Q: The target is a bacterial phosphohydrolase: MKLKAGQSYRIKKDILTFKTGEVWLLANEGYQIYYGEHNFVFINAEKNSRFMVLRDSEDKDMEIYCHLDEYFDEINERHIDYVTRI

The starting binder is a nanobody, numbered sequentially: EVQLLESGGGEVQPGGSLRLSCAASGFTISSSMMSWYRQAPGKQREWVSTIMSGGGTFYAESVKGRFTISRDNAKNTLYLQMSSLRAEDTAVYYCAKLEPVVSVRIHVVKSWGQGTLVTVKP

Predicted starting complex, target first:
């Protein structure tokens, strides 16, 4: 599963500095082809930013990149907000 | 002590241009991951652009093609060249220094400047 910019995620399994249960908005992601780097900008409710950099040249980084769905669950914050507004 | 001082903000007409500067002291800018953020009135602070220590650049979709992040290593200064400015670009712009946490794979903002105001007239 590829992460989508604009989507919020709940951490379902600890990875790097992300802890199970945390919620992060993926504000942007991109691939820097010249450097072979996948970049992710995460922001939480406290406005803290966390940047994840995963490099094509590093086997451990690509292991993380290929298994992102094991760590990040999509959540529908708009659906949650709609329910709480009612 | 890390210090970041933004300048270059001001009022501009839609379609205009500004260049923001961020003078850094207490560290070497060329060996750091540096970013620009902005905060419009009543909104959350949002990421704008990042330059990697290796020189790679990244942009929020809302500014891609209009903004250019760069640095001058001899002056230890980070820049944001803004063009085709729109009313929605009105915000306080912050320079930020990122540092790795636990590993080189995760970076977080550790230092902020005080910000410089950009106002795009409606």

A: All structures and binding changes described here come from computation, and none has been checked by experiment.

Q: What does V102D, in the binder's CDR3, do?

A: It is expected to help. Aspartate rests against target Thr17 just as valine does, while binder Met52 gains target Asn39 and binder Phe58 loses target Gln32. These contacts don't clearly explain the gain, but the candidate becomes the running best.

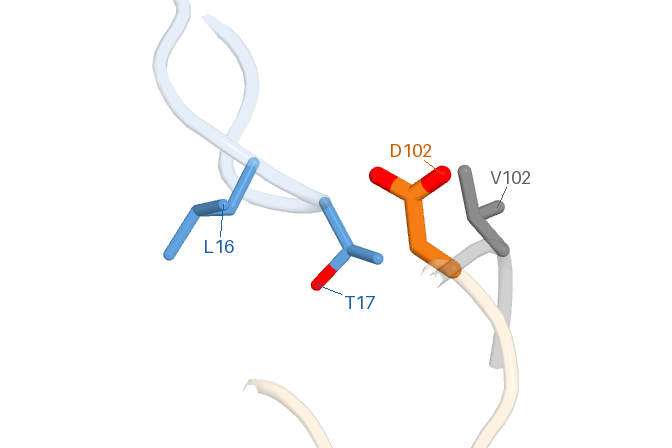
V102D beside target Leu16 and Thr17, with the old side chain gray, the new one orange and target residues blue. The close-ups each come from a single predicted structure, whose polar contacts are dashed; the description keeps to bonds found in a majority of the models.

Q: How about S35W in CDR1?

A: It is predicted to be strongly deleterious and is dropped. Serine only grazes target Phe51, and with tryptophan no reliable complex emerges. There is probably no room for so large a ring.

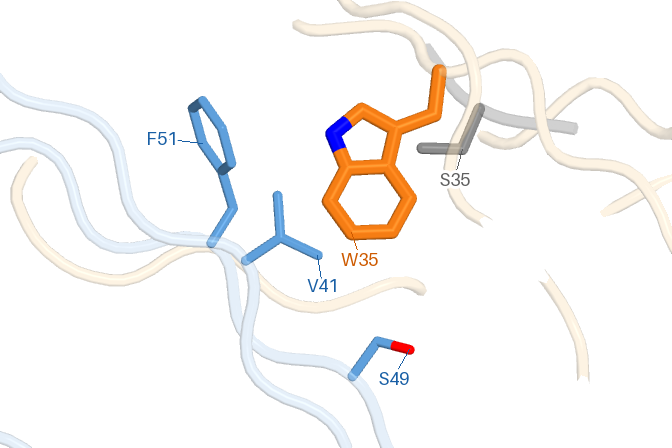
S35W with target Val41, Ser49 and Phe51.

Q: And I106S in CDR3?

A: This is expected to hurt badly. Isoleucine nestles among target Leu16, Thr17, Arg50 and Met52, whereas the serine candidate cannot be placed with confidence. Losing that largely hydrophobic packing is the likely cause, and isoleucine stays.

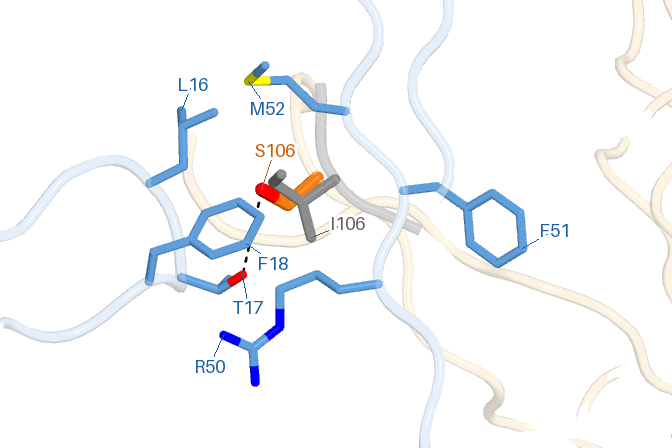
I106S among target Leu16, Thr17, Arg50 and Met52.

Q: What happens with H107F/V108E, further along that loop?

A: The pair is predicted to be beneficial. Phe107 keeps histidine's backbone hydrogen bond to target Phe51 and adds packing against target Val53. Glu108 lies against target Arg50, as valine does, and its negative charge adds a salt bridge. Binder Val104 also gains a backbone hydrogen bond to target Arg55. Either change could be responsible, and both enter the running best.

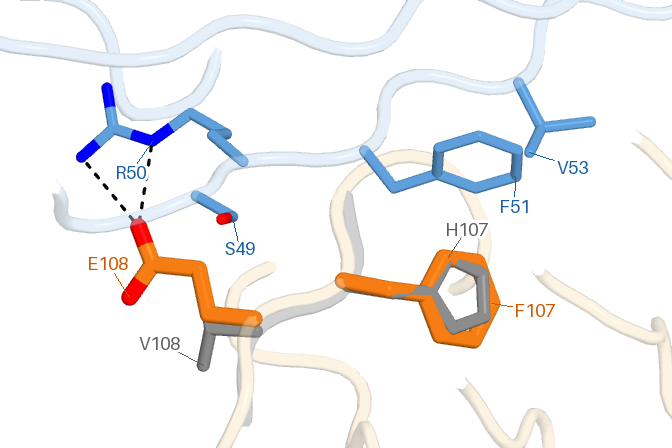
H107F/V108E with target Arg50, Phe51 and Val53.

Q: What about F58L in CDR2?

A: It is expected to help and is carried forward. Phenylalanine contacts target Gln32 and Asn39, while leucine lies against target Glu29, and binder Met52 now reaches Asn39. A smaller side chain may fit this polar stretch of strand better, although binder Gly54 loses a backbone hydrogen bond to target Tyr35.

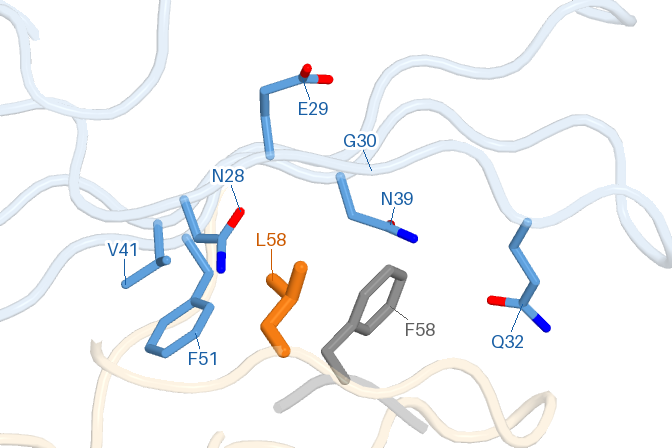
F58L near target Glu29, Gln32 and Asn39.

Q: Back in CDR3, how does F107S fare?

A: It is predicted to be neutral, so the running best keeps phenylalanine. Serine gives up the packing on target Val53 but retains the backbone bond to target Phe51. The ring seems dispensable, which hints that Glu108 matters more in the earlier pair.

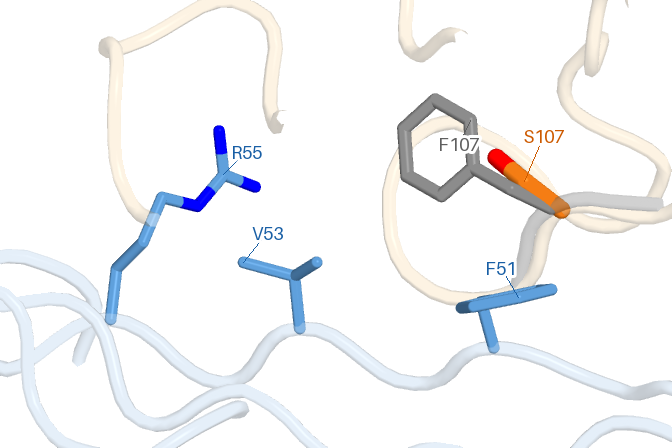
F107S with target Phe51, Val53 and Arg55.

Q: And M33W/K110D, in CDR1 and CDR3?

A: Together they are expected to hurt, and neither is kept. Tryptophan preserves methionine's contact with target Phe51 and reaches target Val53, while neither lysine nor aspartate at 110 holds a lasting contact. The contacts don't explain the loss, and the blame cannot be assigned to one change.

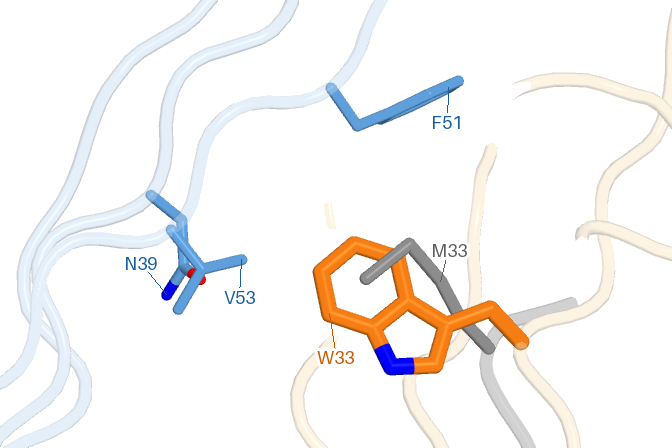
M33W with target Asn39, Phe51 and Val53.

Q: What does M33R do by itself?

A: This change is predicted to be neutral, and methionine stays. Arginine leaves target Phe51 for a salt bridge with Glu37, a hydrogen bond to Asn39 and packing on Val53. It also approaches the target's positive Arg55, so gains and costs may cancel.

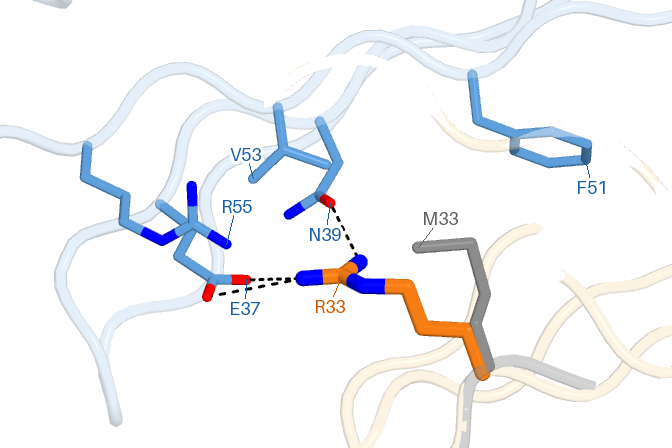
M33R among target Glu37, Asn39, Phe51, Val53 and Arg55.

Q: How about L58Y in CDR2?

A: It is predicted to be deleterious, so leucine remains. Tyrosine extends beyond target Glu29 to Asn28, Gly30 and Asn39, hydrogen bonding to the last. Since leucine outdoes both phenylalanine and tyrosine, an aromatic ring may fit poorly here despite its wider reach.

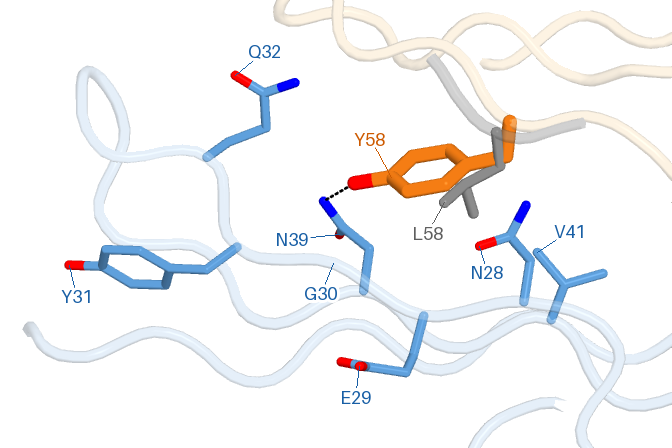
L58Y with target Asn28, Glu29, Gly30 and Asn39.

Q: What comes of D102R/R105T in CDR3?

A: The pair is expected to hurt and is set aside. Asp102 only brushes target Leu16 and Thr17 in the running best, whereas arginine packs against both and bonds to the Leu16 backbone. Thr105 keeps the backbone bond to target Val53 but loses arginine's salt bridge with target Asp61. That loss is a plausible cause, though the charge reversal at 102 may contribute.

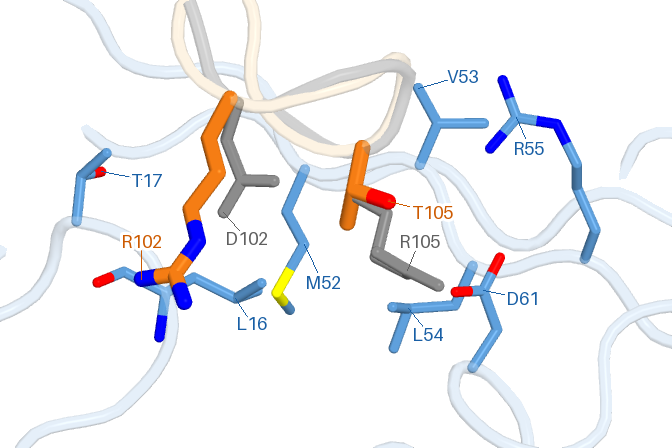
D102R/R105T with target Leu16, Thr17, Val53 and Asp61.

Q: And L98D, near the start of CDR3?

A: It is predicted to be deleterious, and leucine is retained. Both side chains touch target Phe51, but a carboxylate is probably a poor partner for that ring, shedding water without finding an opposite charge.

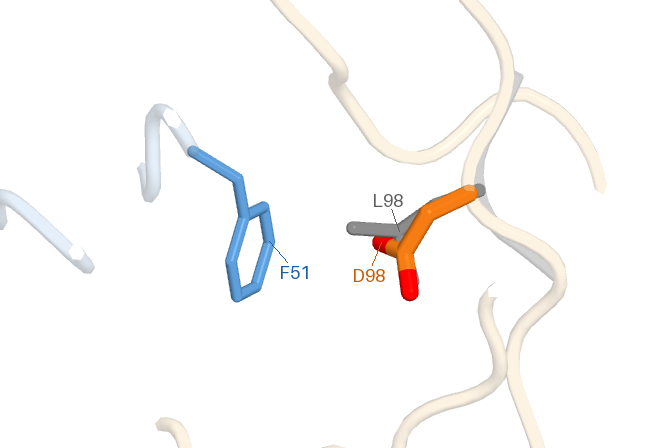
L98D beside target Phe51.

Q: What does I106W do?

A: It is expected to hurt severely and is discarded. Tryptophan still meets target Leu16 and Met52 and reaches Phe18, but loses isoleucine's contacts with Thr17 and Arg50. Shape appears to matter here as well as hydrophobicity.

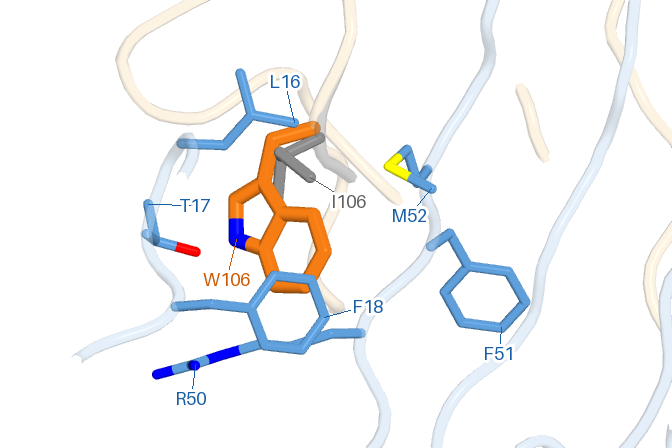
I106W among target Leu16, Thr17, Phe18, Arg50 and Met52.

Q: How does L58Y/R105L fare?

A: This candidate is predicted to be strongly deleterious and is not adopted. Tyr58 trades target Glu29 for contacts that include hydrogen bonds to Gln32 and Asn39. Leu105 still touches target Leu16 and Asp61 but cannot form the salt bridge, and binder Val104 loses its bond to target Arg55. L58Y alone costs less, suggesting that removing Arg105 adds to the damage.

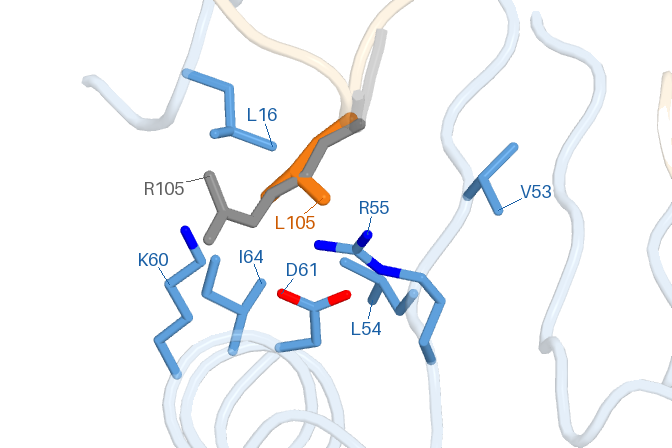
R105L with target Leu16, Val53, Arg55 and Asp61.

Q: What about G56E in CDR2?

A: It is expected to hurt, so glycine stays. Glycine scarcely reaches target Gln32, while glutamate lies against target Tyr35 and near Glu37. Repulsion between the two acids may outweigh the added packing.

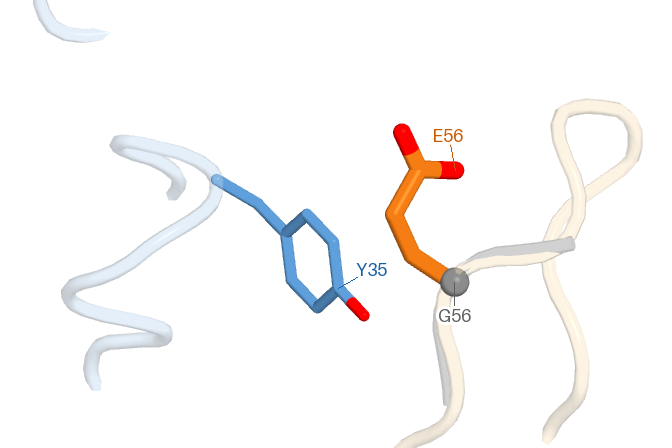
G56E near target Tyr35, with the old binder laid onto the new pose.

Q: And G54T, in the same loop?

A: It is predicted to be beneficial and joins the running best. Glycine makes only glancing contact with target Tyr35. Threonine packs against both Tyr35 and Glu37 and hydrogen bonds to the latter, so a small hydroxyl-bearing side chain seems to suit this acidic spot.

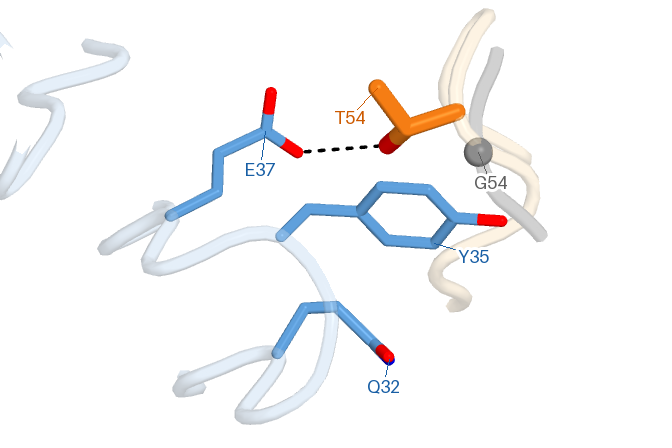
G54T with target Gln32, Tyr35 and Glu37.

Q: What happens with I106E in CDR3?

A: It is predicted to be highly deleterious, and isoleucine stays. Glutamate hydrogen bonds to target Thr17 and forms a salt bridge with target Arg50, but loses target Met52, and binder Glu108 stops packing against Arg50. Polar bonds apparently cannot replace isoleucine's hydrophobic fit.

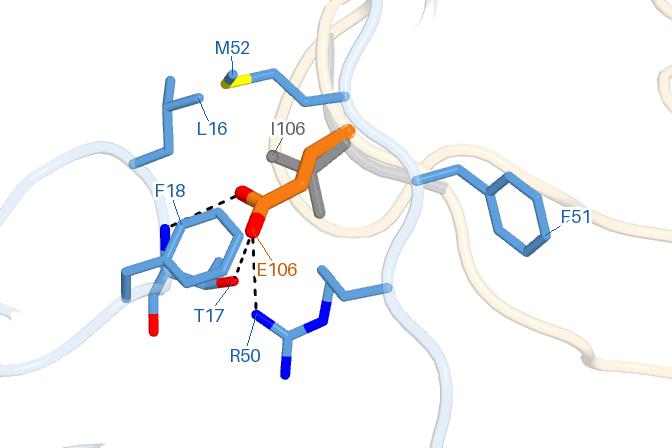
I106E among target Leu16, Thr17, Arg50 and Met52.

Q: Which design is best overall?

A: The one carrying G54T/F58L/V102D/H107F/V108E, which has a confidently modelled interface and is predicted to be far better than the start: EVQLLESGGGEVQPGGSLRLSCAASGFTISSSMMSWYRQAPGKQREWVSTIMSTGGTLYAESVKGRFTISRDNAKNTLYLQMSSLRAEDTAVYYCAKLEPVDSVRIFEVKSWGQGTLVTVKP

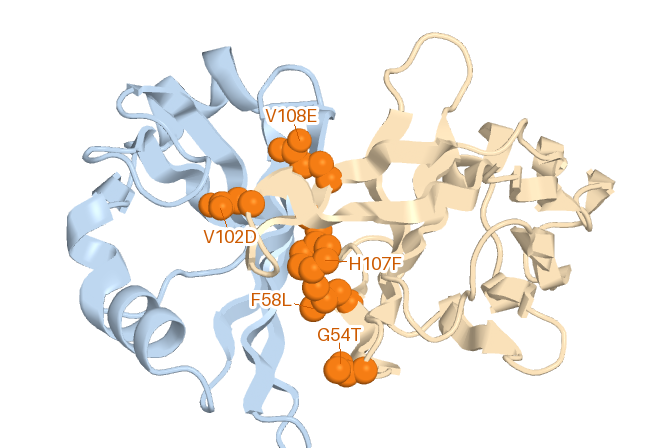
The final complex, with the target pale blue, the binder pale orange and the changed side chains as orange spheres.

Q: What does this target want from a binder?

A: The predictions favor a CDR3 that pairs its backbone with the target strand at Phe51 and Val53, through binder positions 107 and 105. Ile106 supplies a fitted hydrophobic side chain between them, while Arg105 and Glu108 complement target Asp61 and Arg50. Aspartate is preferred to valine at 102, and 107 accepts phenylalanine or serine.

Around target Phe51, the models place binder Met33, Trp47, Thr50 and Leu98, a mostly nonpolar group, though 33 tolerates arginine. In CDR2 they favor leucine at 58 and threonine at 54, where it bonds to target Glu37.

They disfavor tryptophan at binder position 35, aromatic rings at 58, acids at 56 or 98, and probably the loss of Arg105. At 106, small, bulky and charged replacements are all expected to hurt badly.